A leucine on a loop of the target sits among side chains from two helices of the binder, with a proline beside it and polar strand residues farther along the site. The target is a DUF1934 domain-containing protein from Weissella, possibly a single domain of it, and the binder is an 88-residue minibinder.

Target sequence: MESRLIKVQLKTTIQQADDIETFTFNETGTLIQKNGHLYLRFNESVPVETPVLIKLEPKNNIMHLNRQGQSQLKLVLNPKHFTKVHYQTPLGLLPLEVKTNNLEFSLASDVSTGEIKTRYQLYQNQQLVGNYTFHLIYQTR

Starting binder sequence: NSAEDYRVRNLVRVLKLWFQYLIREMGAEKLTPEKMREIAEKFFKPYGYEVVSLEPEQVSDDVAKVYLTLRNKKGKEFNEVITLKLNQ

Co-folded model of the target and the binder:
Amino acid sequence: MESRLIKVQLKTTIQQADDIETFTFNETGTLIQKNGHLYLRFNESVPVETPVLIKLEPKNNIMHLNRQGQSQLKLVLNPKHFTKVHYQTPLGLLPLEVKTNNLEFSLASDVSTGEIKTRYQLYQNQQLVGNYTFHLIYQTR
Amino acid sequence: NSAEDYRVRNLVRVLKLWFQYLIREMGAEKLTPEKMREIAEKFFKPYGYEVVSLEPEQVSDDVAKVYLTLRNKKGKEFNEVITLKLNQ
């Protein structure tokens, strides 16, 4: 199974209560295509180095996001259903749910370039705790 | 520096979610100031922050504020406020 080198541009916006913050990353990483799924790996280098794994299921319109920092965050983004979040902290798993408002993939036919756009919300006990936007562009090197 | 300020603020937001969860699960009366400090110390230790002080203040029947001071390994202090809903 061959990995390809990619450049990743990621812009994410986090809104919690009255705080809005935007982050932009320009990183290098790898792309693997297997059984119609895409696997992107890169590191977010600031503010703290954080390994990121993204699995795309384009046919199912599902995205998996795994951020393995000092706390591990695993999201499943699926516009059809609320999904459970696995947010591991020093105090244990924090119970959260995700509502995926939209999820759009724009992939070249050979998947050498791609664009992912999603907007989602986190809930705790049916209360909105944050709004998130995620815009990723990748291209093979 | 703004990168560490962001990291501290994000960690405090996660701790807030934990305190809100615990209030809903066991009731605010069981989340004593001593328990809150113990929880905060356990939460921040792996990230390299010491809890200098944690001082809860009930502002109304429904709202409390928690004044939290953290210190990193270089001795820099961060002052944060967590607003909690007590009746959820």

Every structure and binding outcome here comes from computation, not experiment.

That leucine is target L91. Binder helix 2 meets it and its neighbor P90, while helix 1 runs past the same loop and across the target's strands. Each design is made from, and compared with, the current lead, initially the starting binder.

## Design 1: R7F

Binder R7, in helix 1, rests against target V48. With phenylalanine here, predicted binding is about the same. The ring touches target P47 as well as V48, but binder R24 loses its hydrogen bond to target Q124, so gains and losses may cancel. The mutation is not kept.

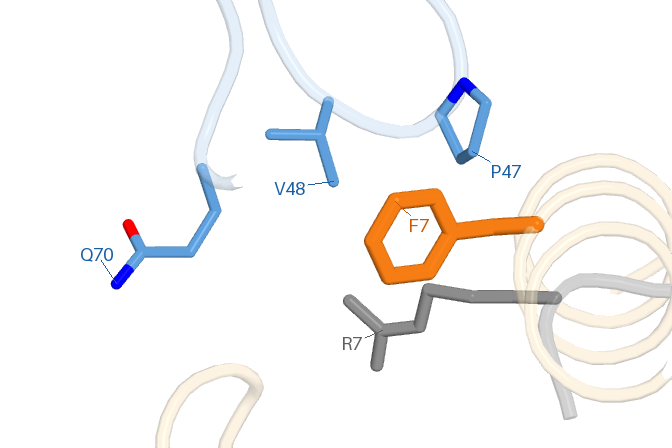
R7F beside target P47, V48 and Q70, with the old side chain gray, the new one orange and target residues blue. Only one of the repeated predictions is pictured each time, with dashes for its possible hydrogen bonds; the text follows the consensus of the predictions, so the two can differ.

## Design 2: Q88E

The binder's terminal residue, Q88, hydrogen-bonds to target Q127. The predicted effect of glutamate is neutral, and the lead stands. E88 only grazes Q127, suggesting that this hydrogen bond contributes little.

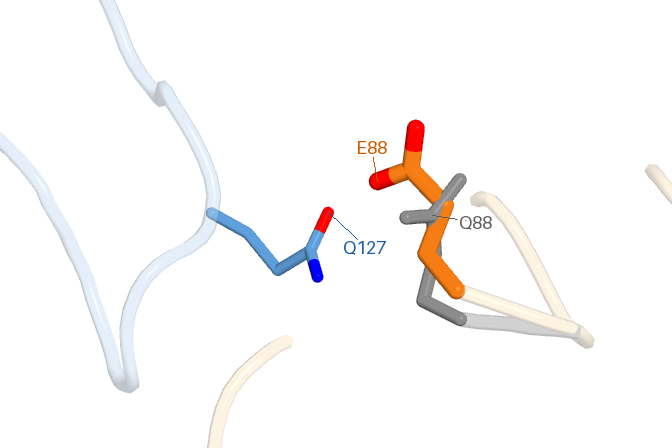
Q88E near target Q127, with the old binder laid onto the new pose.

## Design 3: R7G/V14K

In helix 1, binder R7 contacts target V48, and binder V14 lies against target Y87. Together, the mutations are predicted to impair binding and are dropped. G7 hardly reaches the target, while K14 still meets Y87. Glycine may loosen the helix, or lysine may put charge in a nonpolar spot; the pair cannot separate these possibilities.

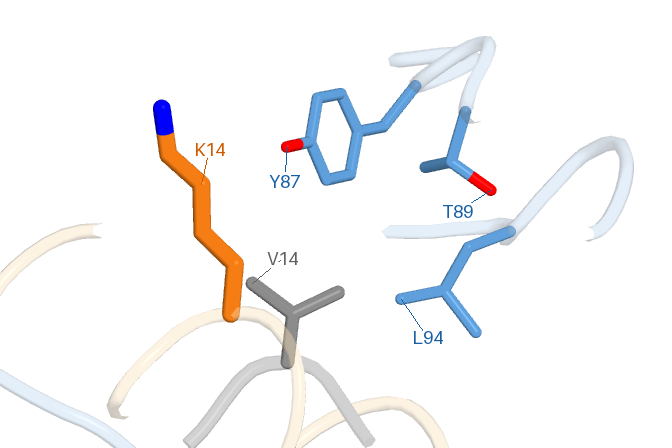
V14K with target Y87, T89 and L94.

## Design 4: R9K

Binder R9, in helix 1, forms a salt bridge with target E21. Lysine leaves the modelled interaction essentially unchanged and is not adopted. K9 keeps the charge but finds no lasting partner on the target, so the bridge appears dispensable.

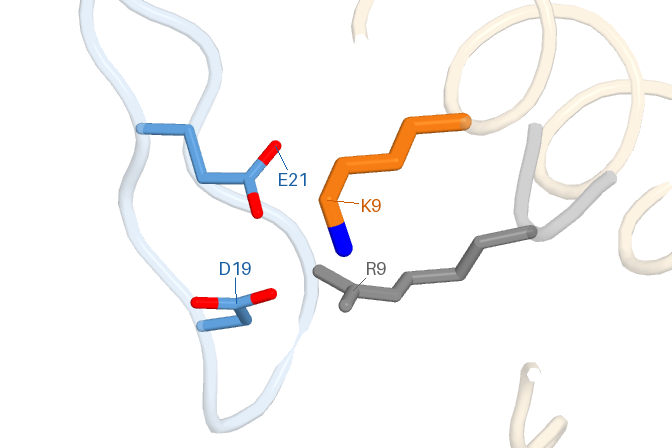
R9K near target D19 and E21.

## Design 5: L17Q

Binder L17, in helix 1, nestles against target L94 and V129 and makes a backbone hydrogen bond with target Q124. The glutamine variant is expected to be a weaker binder, so leucine stays. Q17 reaches the same nonpolar residues but loses the hydrogen bond, and its polar amide probably suits these neighbors poorly.

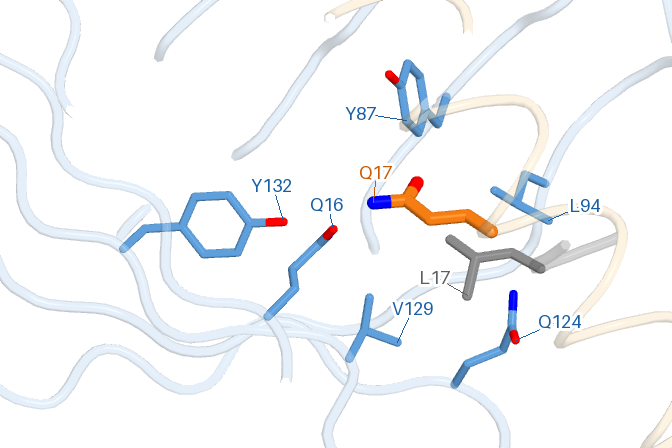
L17Q among target residues including L94, Q124 and V129.

## Design 6: W18K

Binder W18, in helix 1, hydrogen-bonds to target T89 and covers the target loop from L91 to L94. Lysine is predicted to diminish binding sharply and is discarded. The binder can no longer be placed reliably, so its new contacts are unknown. A flexible, charged chain is probably a poor substitute for a broad ring against this loop.

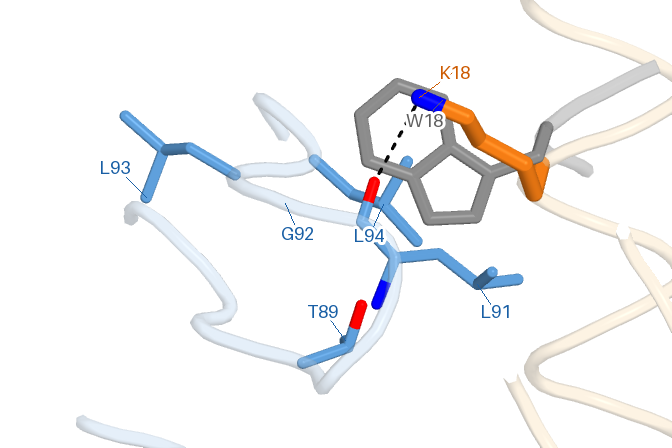
W18K with target T89 and L91 through L94.

## Design 7: L17N

Asparagine replaces binder L17, the partner of target L94 and V129. The modelled interaction gets weaker, and the lead is unchanged. N17 retains the backbone hydrogen bond with target Q124 but loses the nonpolar contacts, which suggests that the bond alone is not enough.

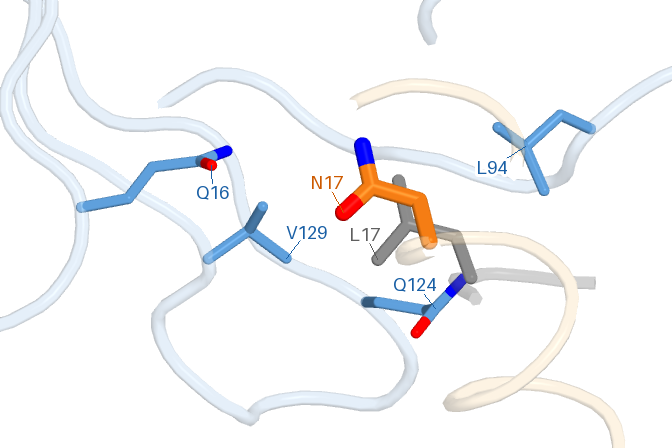
L17N with target Q16, L94, Q124 and V129.

## Design 8: L15K

Binder L15, in helix 1, only brushes target L91. The predicted effect of lysine is strongly negative, so L15 remains. No dependable binding arrangement emerges, and so faint an original contact cannot explain why. L15 may support the binder's own core, where a charge could disturb the helices.

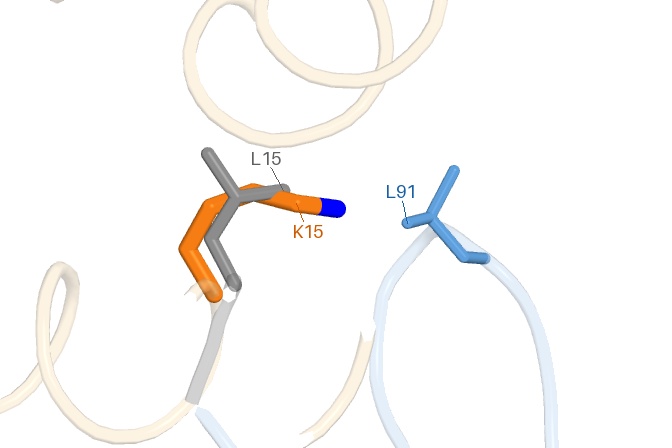
L15K near target L91.

## Design 9: K42V

In helix 2, binder K42 leans on target L91. Valine makes no appreciable difference to predicted binding and is not carried forward. It also touches L91, so the position may need only some hydrocarbon surface, which lysine's stem already supplies.

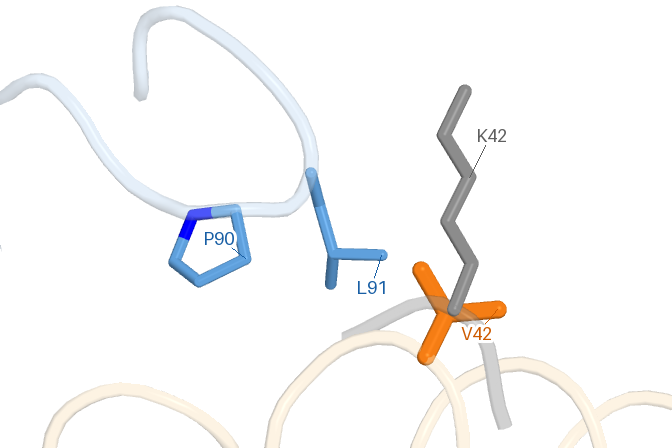
K42V beside target P90 and L91.

## Design 10: R13N/L17E

Binder R13, in helix 1, lies along target Q16, hydrogen-bonds to it and forms a salt bridge with target E21; binder L17 contacts target L94 and V129. This pair is predicted to diminish binding and is set aside. N13 keeps only the bond to Q16, while E17 adds a hydrogen bond to target Q124 but leaves L94. The lost salt bridge, the reduced nonpolar contact or both could be responsible.

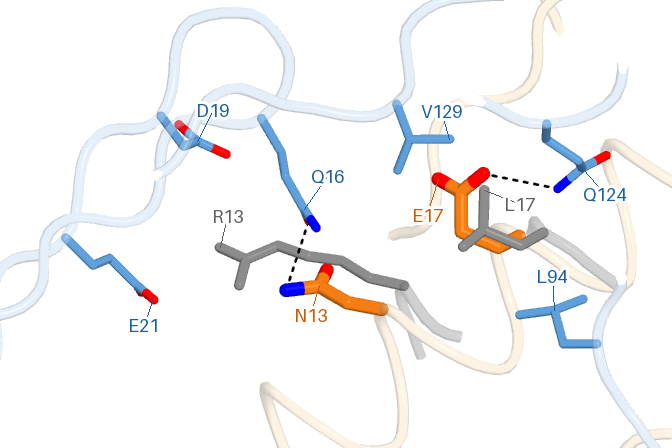
R13N/L17E with target Q16, D19, E21, L94, Q124 and V129.

## Design 11: Y47H/Q88Y

Binder Y47, in helix 2, sits against target Q70 and P90 and hydrogen-bonds to target S71; binder Q88 bonds to target Q127. Predicted binding holds steady, and neither mutation is kept. H47 still meets Q70 and P90, and Y88 rests on Q127. The hydrogen bonds are gone, hinting that ring contact can suffice.

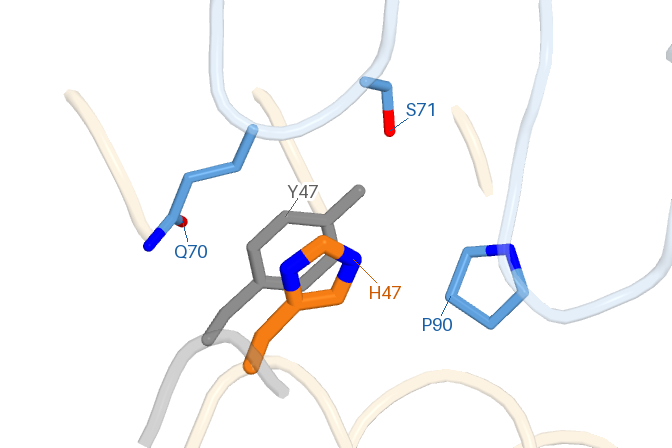
Y47H with target Q70, S71 and P90.

## Design 12: Y47R

Arginine now replaces binder Y47 beside target Q70, S71 and P90. The modelled interaction gets much weaker, so tyrosine stays. R47 hydrogen-bonds to Q70 and touches P90, but binder P46 loses its own contact with P90. Since histidine is tolerated in design 11, this spot seems to prefer an aromatic ring to a long, charged chain.

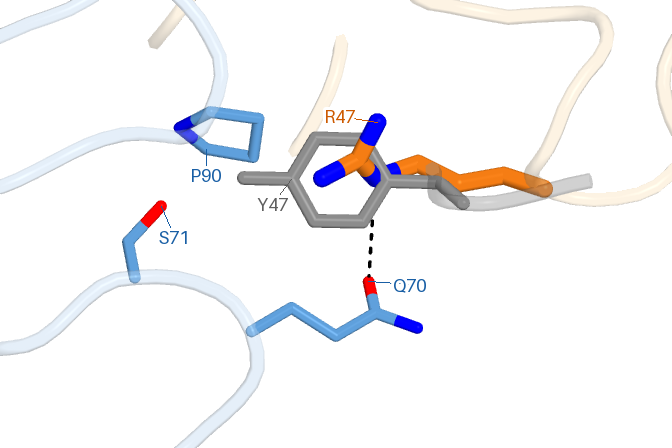
Y47R with target Q70, S71 and P90.

## Design 13: R13A/L17F

These mutations shorten binder R13, which engages target Q16 and E21, and enlarge binder L17, next to target L94 and V129. The result is expected to be a far weaker binder and is dropped. Its position on the target is too uncertain to read contacts from. Lost polar bonds and added bulk are both plausible causes.

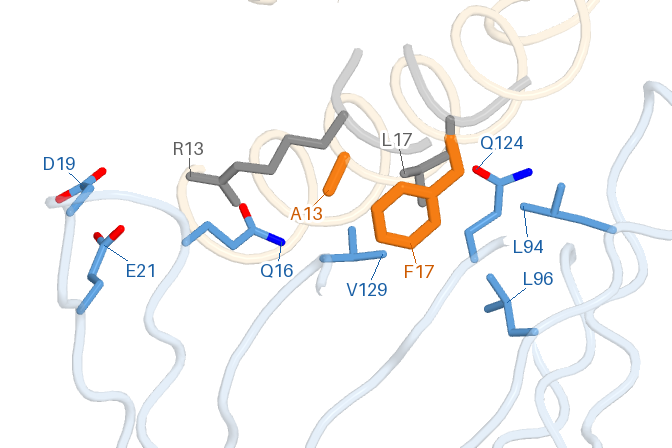
R13A/L17F among target residues including Q16, E21, L94 and V129.

## Design 14: R7Y/W18F

Binder R7 touches target V48, while binder W18 spans target L91 to L94 and bonds to target T89. The predicted effect is roughly neutral, leaving the lead in place. Y7 contacts target P47 and V48, and F18 keeps L91 and L94 without the hydrogen bond. A smaller aromatic ring may be adequate at position 18, although gains around Y7 could mask a cost.

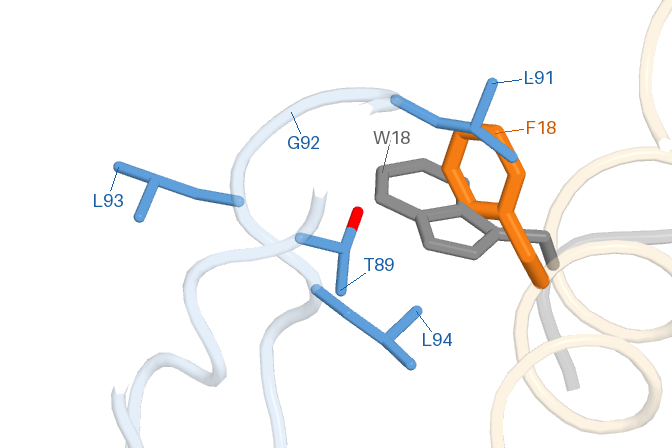
W18F with target T89 and L91 through L94.

## Design 15: N10Q

Binder N10, in helix 1, makes only glancing contact with target Y87. Glutamine is predicted to improve binding, and this design becomes the current lead. Q10 has no persistent target partner, so its own contacts do not explain the gain, though binder L17 now also reaches target L96. Glutamine favors helices more than asparagine does and may steady helix 1.

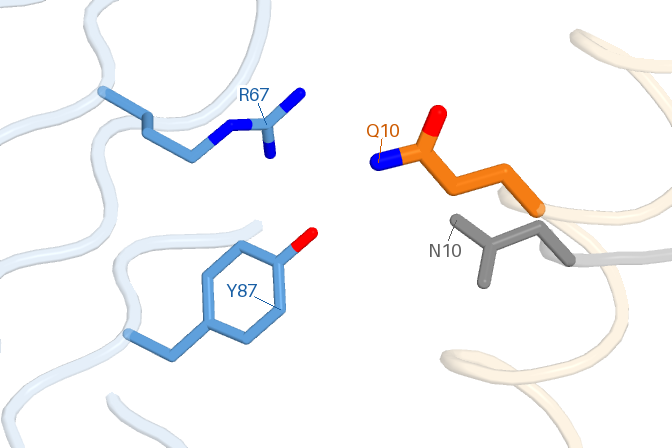
N10Q near target R67 and Y87.

## Design 16: L17T/W18I

In the current lead, binder L17 contacts target L94, L96 and V129, and binder W18 covers the target's L91 loop. The double mutation is predicted to impair binding severely and is not kept. The model yields no trustworthy placement. Both new residues branch near the backbone, which may strain the helix or fit the surface badly, but neither can be singled out.

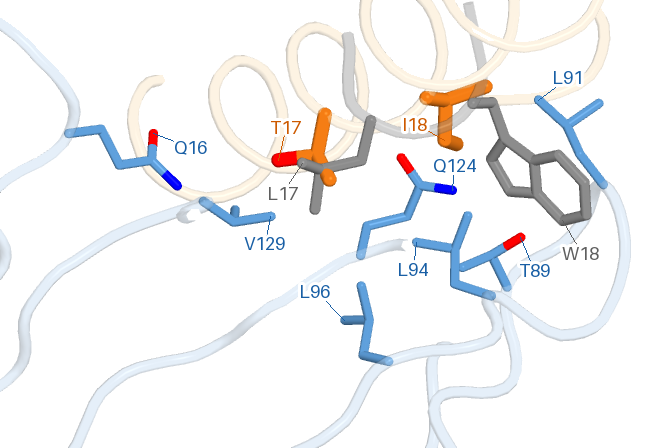
L17T/W18I among target residues including T89, L91, L94, L96 and V129.

## Design 17: A3N/I39L

Binder A3, in helix 1, touches target P47, and binder I39, in helix 2, touches target L91. The modelled interaction gets stronger, so both mutations join N10Q in the current lead. N3 and L39 keep the same partners, leaving the gain unexplained by contacts. Leucine might fit L91 more closely, or asparagine might suit the start of the helix; neither is tested alone.

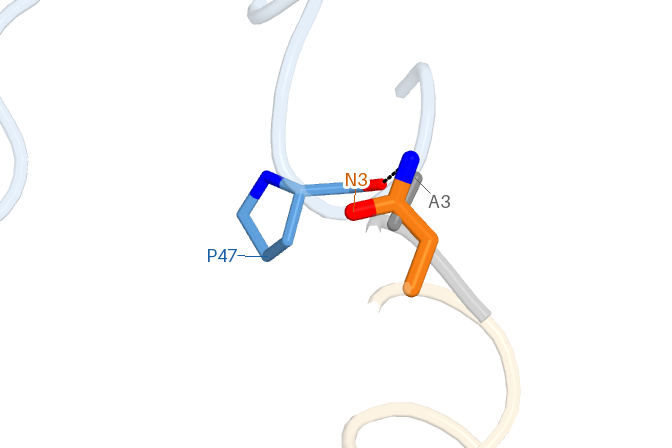
A3N beside target P47.

## Design 18: L17F

Phenylalanine alone now replaces binder L17, which in this lead contacts target L94 and V129. The predicted effect is large and negative, and leucine is retained. F17 keeps those partners and the backbone bond with target Q124, and even reaches target L122. However, binder Y6 loses target E21, and binder R7 loses a hydrogen bond that it makes to target Q70 in the lead. The larger ring may shift helix 1 out of position.

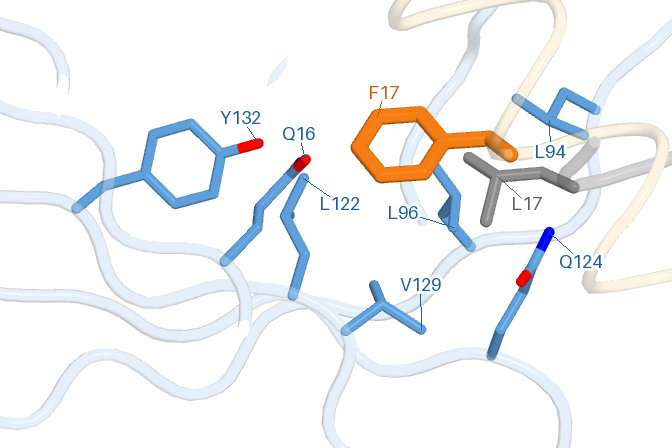
L17F among target residues including L94, L122, Q124 and V129.

## Design 19: F43L

Binder F43, in helix 2, presses against target P90 and L91. With leucine, the design is expected to be a weaker binder, so the lead stands. L43 keeps both partners, but binder P46 parts from P90, and hydrogen bonds from binder Y47 to target S71 and binder R7 to target Q70 disappear. Despite some new contacts along helix 1, the ring seems to seat the neighboring residues better.

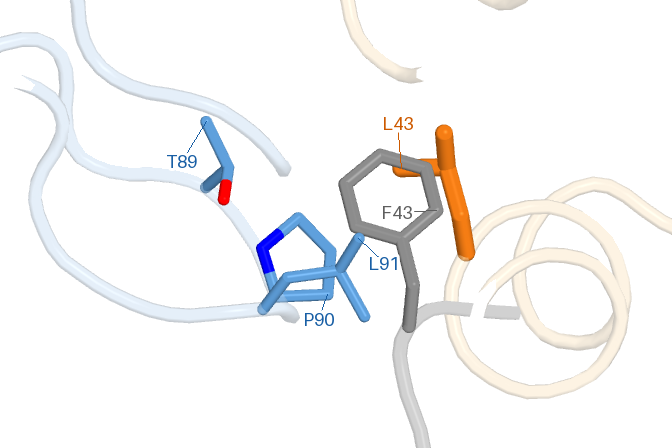
F43L with target T89, P90 and L91.

## What the predictions favor

The best design overall is design 17, carrying A3N/N10Q/I39L, and it is expected to be a stronger binder than the start.

Final binder sequence: NSNEDYRVRQLVRVLKLWFQYLIREMGAEKLTPEKMRELAEKFFKPYGYEVVSLEPEQVSDDVAKVYLTLRNKKGKEFNEVITLKLNQ

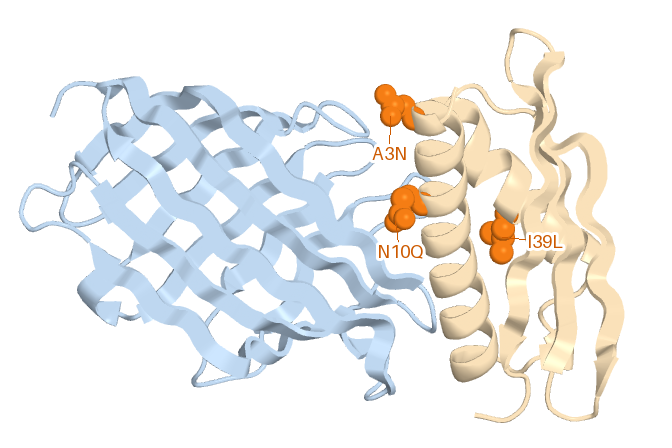
The final complex, with the target pale blue, the binder pale orange and side chains that differ from the start as orange spheres.

The predictions favor a closely fitted nonpolar surface around the target loop from P90 to L94. Binder position 17 does best with leucine against target L94 and V129, as both polar replacements and a larger ring fare worse. Aromatic rings are favored at binder positions 18, 43 and 47: tryptophan or perhaps phenylalanine at 18, phenylalanine at 43, and tyrosine or perhaps histidine at 47.

Binder residues with little target contact also matter in the models, which favor leucine at 15 and glutamine at 10. N3 and L39 are favored as a pair. Binder positions 9, 42 and 88 tolerate the changes tried, and position 7 accepts aromatic rings. The predictions argue most strongly against positive charge at binder positions 15, 18 and 47, and against extra bulk at 17.